# Designing a minibinder for a Chloroflexota CBS domain-containing protein

A tyrosine on one helix is the landmark of our site on the target, a CBS domain-containing protein from Chloroflexota. The starting design, an 87-residue minibinder, gathers side chains from its first and second helices around this ring.

Target sequence: MQAYPVAARAVPAEEEIRFWMRAPAVTINIAAPLSEALALMYEHDVRRLPVTIDTGELRGVITQGDIRGADVLRAAGFDPFDVANGLRKVKVYEVMSTDPLVVTPETGLREAAMLMIENKIGGLPVVNEERTVIGIITESDLFEALVQQLDNAVQRST

Starting binder: EEGLTPEEREEEMLREGKKILKILYLIVYNYSPESLKERYKQGIERVPELENLEEFEEEYERFRRDVMEDYGVDFGNFGELLDKLFQ

In silico complex, binder last:
């Protein structure tokens, strides 16, 4: 059990995102059709995708809500084949949010949580200095971190 | 060689039909309330397993019936689907 003593490892007062983020992030290319975005969200059970160019550089974020509210769906009416064709033709860059909030791996959990609260968003892309997407941090990840911290507090009090 | 055999035409029709039907299932799944999502999730998972046009037609008609029941929208019969997909 004690291969690595807990006391020898500092637990920072503020934990960095790098330890809790999902990496690699599930991303989508800026030129992909919206139908691919829907499929990726389903396959990976995610509600948002960082949008990248071929280099991995972040250019935006697309959410399920963005697709649900896309004007292309309303412009086509409720003819299902027009909707399906629209989702095959409309590209992610036409719908995505182009100035997303981001964090870095060194960002603290508290700061990430406050950004989510203040801006009413459920997840943030994690980028490096080149603005390459290296991960994503979500509300679920923050809840997992909280649970871990609560468990650690119980162990330390014993 | 340059023309499609009947078998090759059927394979192409199946391939393209499955892409469209999966998109249609994904659309309905994504916009459905939680109480209806399971039915359309099962549809999404059945599409890859369709092996021929007869199975595809049966699955399309299931989708059509379910959407009509849940939303009152009629996507049109299988012949109308084929006309829209393949001109």
């Amino acid at each position: 059990m004690q291969a690595y003593p807990v006391a020898a490892r500092a637990v920072p007062a503020e934990e960095e995102i790098r330890f809790w983020m999902r990496a690699p992030a599930v991303t989508i290319n800026i030129a992909a059709p919206l139908s691919e975005a829907l499929a990726l969200m389903y396959e990976h059970d995610v509600r948002r995708l960082p949008v990248t160019i071929d280099t991995g550089e972040l250019r935006g974020v697309i959410t399920q809500g963005d697709i649900r509210g896309a004007d292309v769906l309303r412009a086509a009416g409720f003819d299902p084949f027009d909707v399906a064709n629209g989702l095959r033709k409309v590209k992610v860059y036409e719908v995505m949010s182009t100035d997303p909030l981001v964090v870095t791996p060194e960002t603290g959990l508290r700061e990430a949580a406050m950004l989510m609260i203040e801006n009413k968003i459920g997840g943030l892309p994690v980028v490096n200095e080149e603005r390459t997407v290296i991960g994503i941090i979500t509300e679920s990840d923050l809840f997992e971190a909280l649970v871990q911290q609560l468990d650690n507090a119980v162990q330390r009090s014993t | 060689e340059e023309g499609l055999t009947p078998e090759e035409r059927e394979e192409e029709m199946l391939r393209e039909g499955k892409k469209i039907l999966k998109i249609l299932y994904l659309i309905v799944y994504n916009y459905s309330p939680e109480s209806l999502k399971e039915r359309y999730k099962q549809g999404i998972e059945r599409v890859p397993e369709l092996e021929n046009l007869e199975e595809f037609e049966e699955e399309y008609e299931r989708f059509r019936r379910d959407v009509m029941e849940d939303y009152g929208v009629d996507f049109g019969n299988f012949g109308e689907l084929l006309d829209k997909l393949f001109q």

The tyrosine is target Y42. Binder helix 1 also meets the target's nonpolar L38, P80, A84 and L87, its polar Q64 and its charged R88. Every structure here, and every judgment that binding rises, falls or holds, comes from computation rather than measurement.

Each variant makes one substitution in the baseline, meaning the best binder so far, and is compared with it.

## L to A at position 24

Predicted binding with L to A at position 24 holds, and the starting design remains the baseline. On binder helix 1, leucine rests against target P80, while alanine meets both P80 and F81. Nearby contacts rearrange: binder L21 gains target F81 as binder K84 loses it. Such adjustments may offset the smaller side chain.

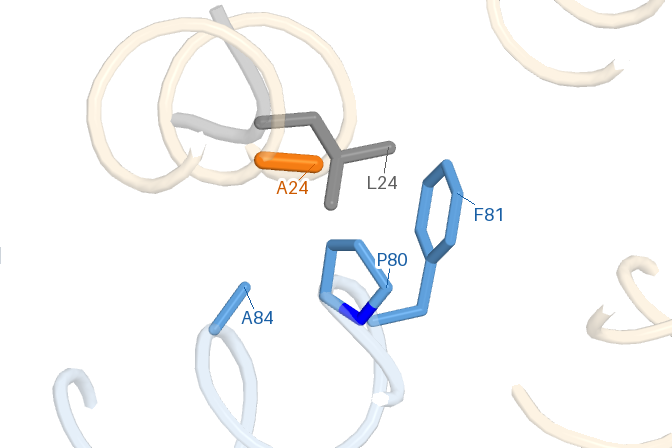
L to A at position 24, with the old side chain gray, the new one orange, and target P80, F81 and A84 blue. In every panel, a dashed line is a polar contact in that particular model; a bond that most other predictions lack is treated as absent in the text.

## E to K at position 16

After E to K at position 16, the binder is predicted to bind more loosely. The glutamate, on helix 1, forms a salt bridge with target R88, whereas the lysine variant cannot be placed reliably. Putting a positive charge near arginine plausibly trades attraction for repulsion. We keep E16.

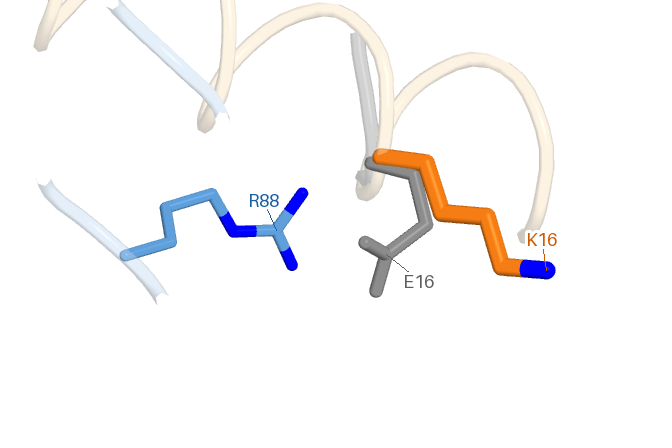
E to K at position 16, laid onto the baseline pose beside target R88.

## N to L at position 30

The modelled interaction with the target benefits greatly from N to L at position 30. The asparagine, on helix 1, touches target L38 and hydrogen-bonds to Q64. Leucine gives up that bond and lies against target L38 and Y42, suggesting that nonpolar packing is worth more here.

The pose also shifts. Binder I23 reaches target L87, binder L24 reaches target A84, and binder F78 forms a backbone hydrogen bond with the target's own F78, while binder L81 and K84 leave target F81. This variant becomes the baseline.

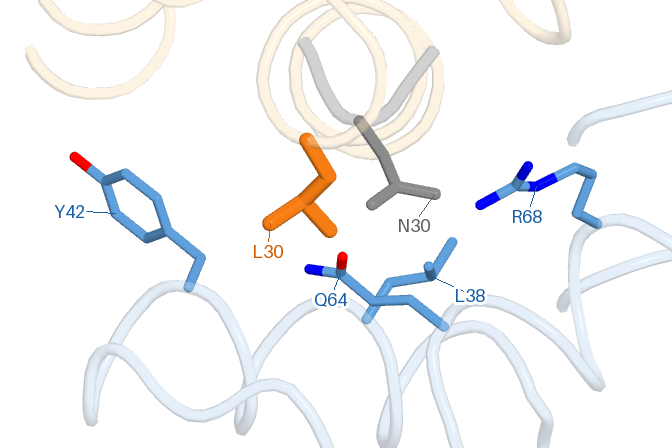
N to L at position 30, with target L38, Y42, Q64 and R68.

## L to F at position 30

Our calculations indicate that L to F at position 30 strongly disfavors complex formation. Phenylalanine keeps leucine's contacts with target L38 and Y42 and adds Q64. However, binder Y31 loses its packing and hydrogen bond with that glutamine, and binder I23 loses target L87. The ring may be too bulky to let its neighbors settle, despite gains such as a salt bridge from binder K22 to target E43. L30 stays.

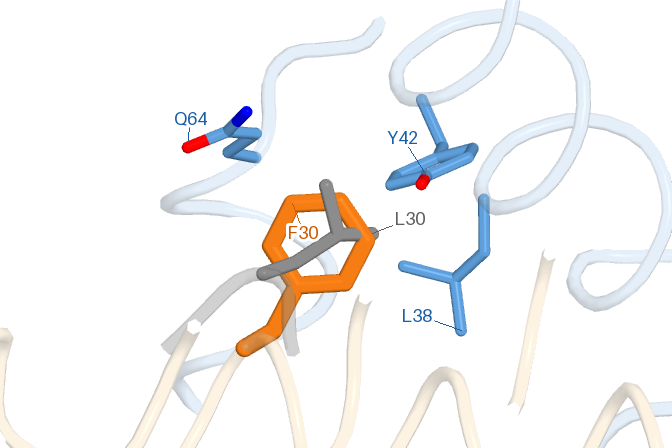
L to F at position 30, with target L38, Y42 and Q64.

## F to D at position 86

Computed binding with F to D at position 86 worsens sharply. The phenylalanine, on binder helix 4, lies against target R68 and L73, and no dependable pose emerges with aspartate. An acid near arginine may look attractive, but the ring probably supplies nonpolar surface that aspartate cannot replace. We keep F86.

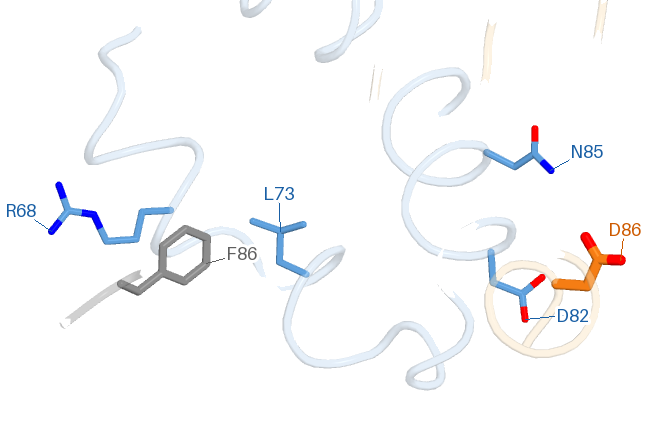
F to D at position 86, laid onto the baseline pose near target R68 and L73.

## E to Y at position 16

After E to Y at position 16, the binder is expected to bind far more loosely. Tyrosine cannot reproduce glutamate's salt bridge to target R88, and the variant's placement is uncertain. Losing the negative charge may hurt both this and the lysine variant, though the contacts do not explain why tyrosine costs more. The baseline stands.

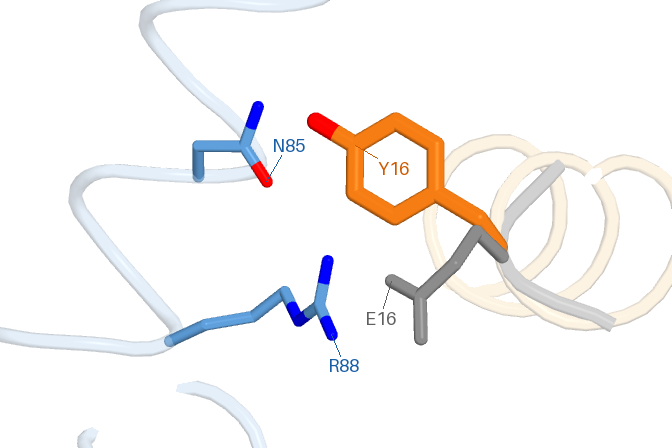
E to Y at position 16, laid onto the baseline pose near target N85 and R88.

## I to L at position 44

The predicted interaction is essentially unaffected by I to L at position 44. Either side chain reaches target Y42 from binder helix 2, so the exact branching seems unimportant. Some contacts disappear, including that of binder K41 with target Y42, without a clear cost. The baseline keeps I44.

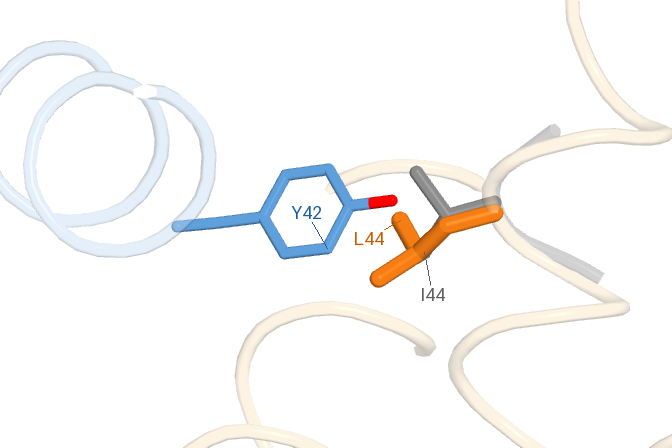
I to L at position 44, with target Y42.

## F to L at position 75

Our calculations indicate that F to L at position 75 strongly disfavors the complex. The phenylalanine extends from a binder loop onto target P80, while the leucine variant has no trustworthy pose. Aromatic faces often pair well with proline rings, which may be why another hydrophobic residue falls short. F75 stays.

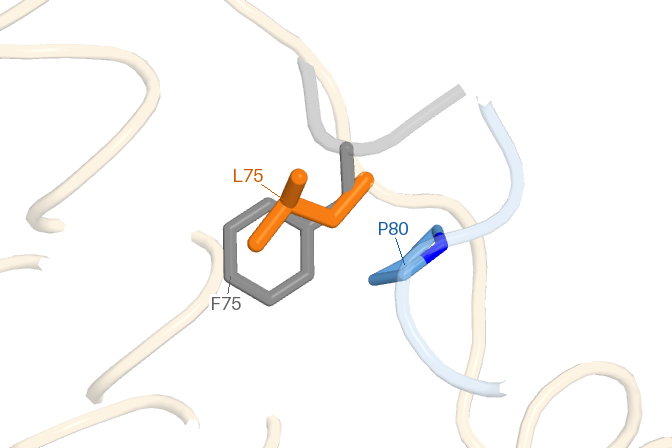
F to L at position 75, laid onto the baseline pose beside target P80.

## E to L at position 45

Predicted binding with E to L at position 45 worsens greatly. This helix 2 glutamate only grazes target Y42, and the leucine variant cannot be positioned with confidence. So faint a contact does not explain the loss. We keep E45.

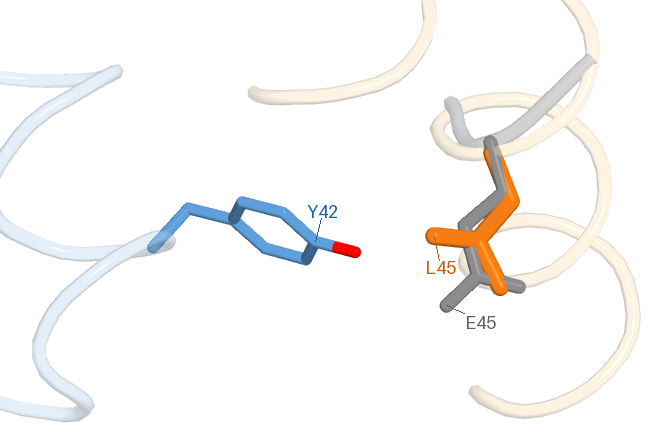
E to L at position 45, laid onto the baseline pose beside target Y42.

## L to Y at position 30

After L to Y at position 30, the binder is predicted to bind much more loosely. Leucine fits against target L38 and Y42, but tyrosine yields no reliable arrangement. Together with phenylalanine, this suggests a space that suits a medium aliphatic side chain better than an aromatic ring. L30 stays.

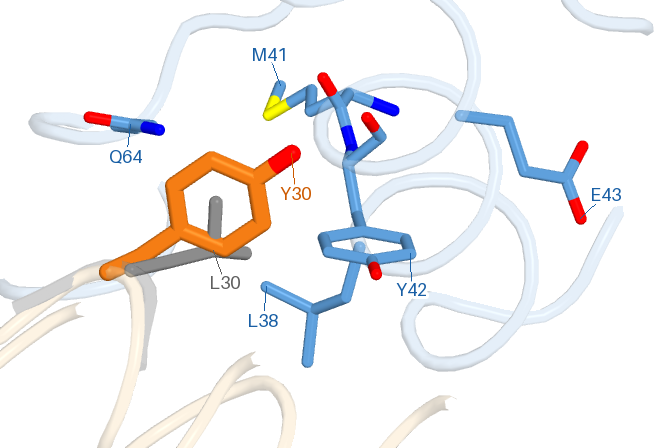
L to Y at position 30, laid onto the baseline pose near target L38, M41, Y42 and Q64.

## E to D at position 16

The modelled interaction suffers with E to D at position 16. Aspartate preserves the charge but loses the salt bridge to target R88 and finds no lasting partner. Binder L24 also loses target A84. Since aspartate is one methylene shorter, the position appears to need reach as well as charge. We keep E16.

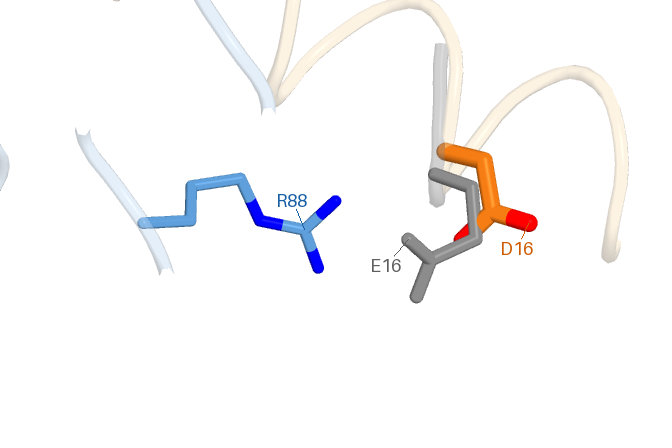
E to D at position 16, with target R88.

## I to L at position 23

Our calculations indicate that I to L at position 23 disfavors complex formation. From helix 1, both isomers touch target S35, A84, L87 and R88. Elsewhere, binder L24 loses target A84 and binder Y60 loses target F81. Isoleucine's shape may seat the helix in a way that supports those contacts, and it stays in the baseline.

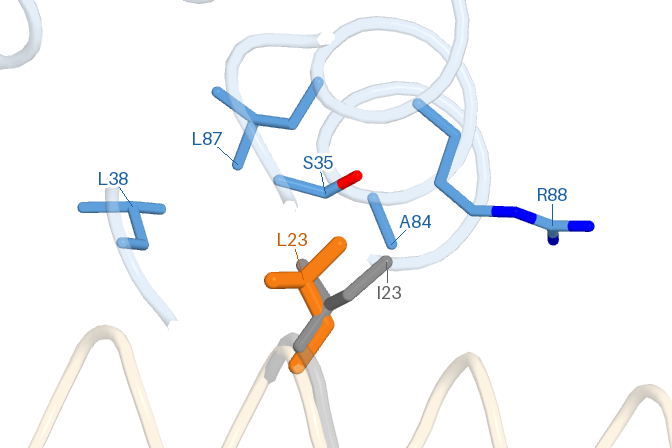
I to L at position 23, with target S35, A84, L87 and R88.

## I to M at position 23

Computed binding with I to M at position 23 worsens greatly. Methionine retains target S35, A84 and R88 but misses L87. Binder I20 and L24 lose target F81 and A84 respectively, although binder K84 gains a salt bridge to target D79. As with leucine, the compact, beta-branched isoleucine seems the better fit. The baseline stands.

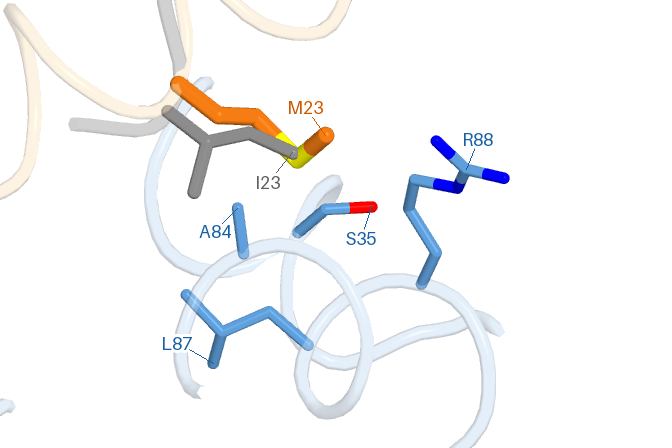
I to M at position 23, with target S35, A84, L87 and R88.

## I to N at position 20

After I to N at position 20, the binder is predicted to bind tighter. Isoleucine, on helix 1, touches target F81 and A84. Asparagine keeps that packing and adds hydrogen bonds to target N85 and R88, so its amide appears to suit this partly polar patch. Binder L24 also gains target F81, and binder L30 gains target M41 and a backbone hydrogen bond to target Q64. This variant, carrying N20 and L30, becomes the baseline.

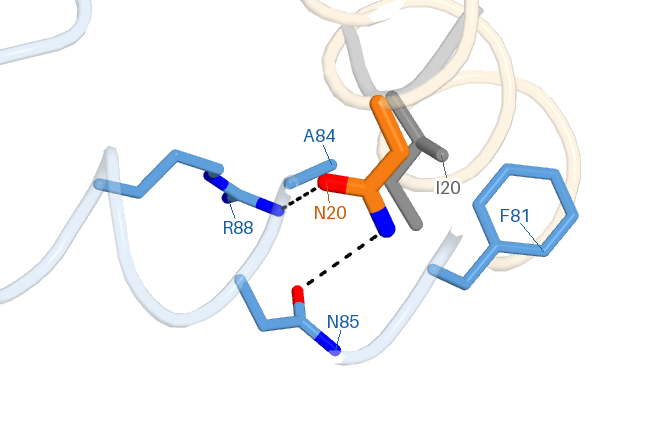
I to N at position 20, with target F81, A84, N85 and R88.

## F to W at position 78

The predicted interaction is little affected by F to W at binder position 78. On helix 4, both rings meet target P80 and V83. Tryptophan also touches target L73 and hydrogen-bonds to its backbone, while binder L30 loses its backbone bond to target Q64. Gains and losses may cancel, and the baseline keeps phenylalanine.

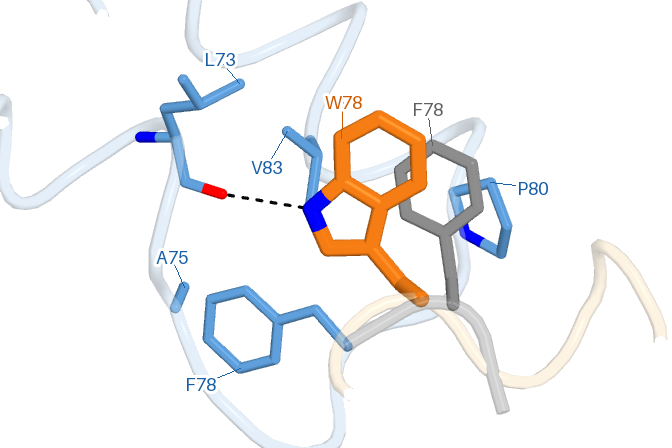
F to W at binder position 78, with target L73, P80 and V83.

## N to L at position 20

Our calculations indicate that N to L at position 20 strongly disfavors the complex. Leucine still touches target F81 and A84 but cannot make asparagine's hydrogen bonds to N85 and R88. The pose shifts, and binder E16 loses its salt bridge to target R88. New contacts, such as binder Y31 with target L73, apparently do not compensate. As the comparison with isoleucine also suggests, packing alone serves this position less well. N20 stays.

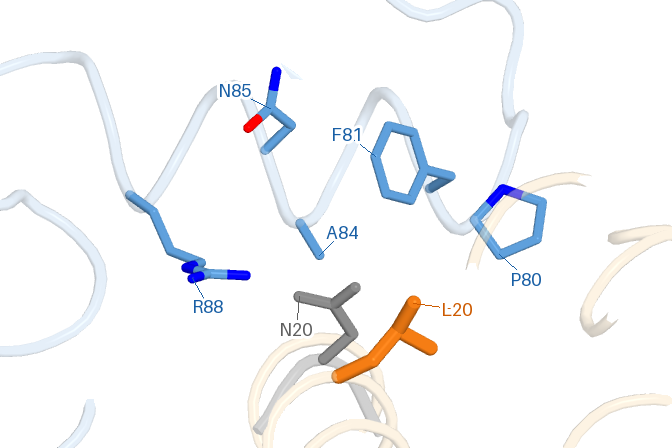
N to L at position 20, with target F81, A84, N85 and R88.

## F to I at position 78

Modelled binding with F to I at binder position 78 holds. Isoleucine preserves the contacts with target P80 and V83 and adds the target's F78. With phenylalanine, tryptophan and isoleucine faring alike, nonpolar bulk seems sufficient here, with or without a ring. The baseline is unchanged.

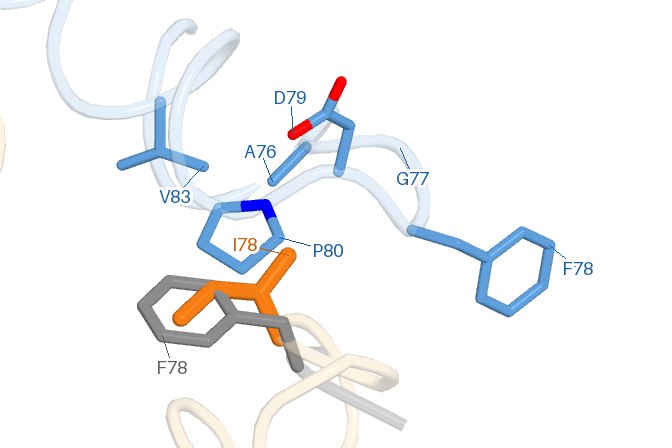
F to I at binder position 78, with target F78, P80 and V83.

## L to G at position 24

After L to G at position 24, the binder is expected to bind far more loosely. Leucine now covers target P80, F81 and A84, whereas glycine makes no persistent contact. Binder L30 also loses its backbone bond to target Q64. Alanine is tolerated, albeit in the starting design, so the cost may come from removing the side chain entirely and making the helix more flexible. We keep L24.

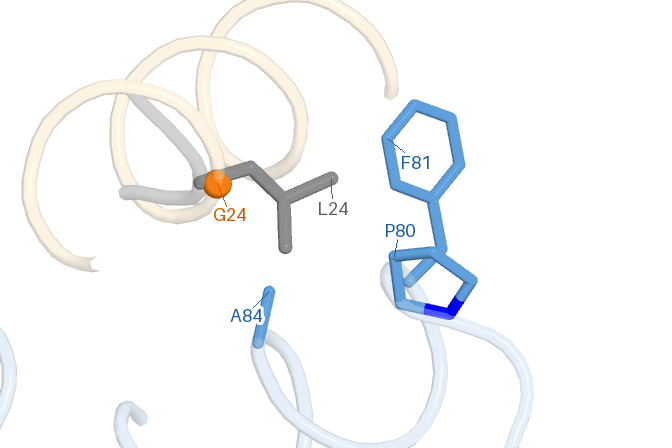
L to G at position 24, with target P80, F81 and A84.

## The design with N at position 20 and L at position 30

The best design of the series carries N to L at position 30 and I to N at position 20. It is predicted to bind far better than the start, and its interface is modelled with confidence.

Final binder: EEGLTPEEREEEMLREGKKNLKILYLIVYLYSPESLKERYKQGIERVPELENLEEFEEEYERFRRDVMEDYGVDFGNFGELLDKLFQ

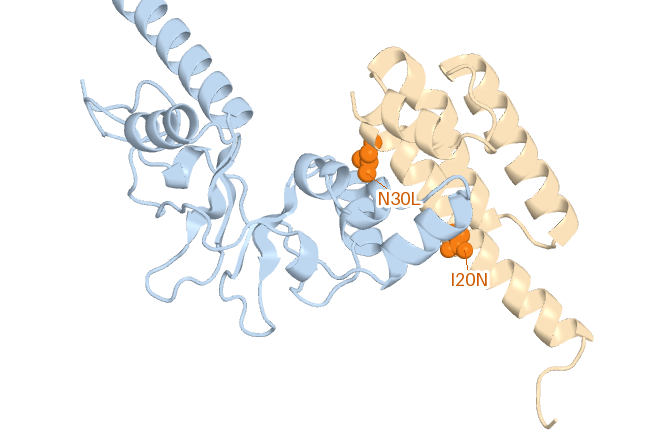
The whole final complex, with the target pale blue, the binder pale orange, and the substituted binder side chains N20 and L30 as orange spheres.

## What this target wants from a binder

The predictions favor an interface carried by binder helix 1, with closely fitted aliphatic side chains. Position 30 does best with leucine against target L38, M41 and Y42, ahead of asparagine or an aromatic ring. Position 23 prefers isoleucine to leucine or methionine against target S35, A84, L87 and R88. Position 24 takes leucine, or alanine in the starting design, but glycine should be avoided.

Around target R88, the predictions favor polar partners. Glutamate at binder position 16 supplies both charge and reach, and shortening it, reversing its charge or replacing it with tyrosine is disfavored. Asparagine at position 20 adds hydrogen bonds that isoleucine and leucine cannot.

Beyond helix 1, the calculations favor keeping binder F75 on target P80 and binder F86 on target R68 and L73. They also favor glutamate over leucine at binder position 45, for reasons the contacts leave open. There is more freedom at binder positions 44 and 78, where each hydrophobic alternative tried leaves predicted binding about the same.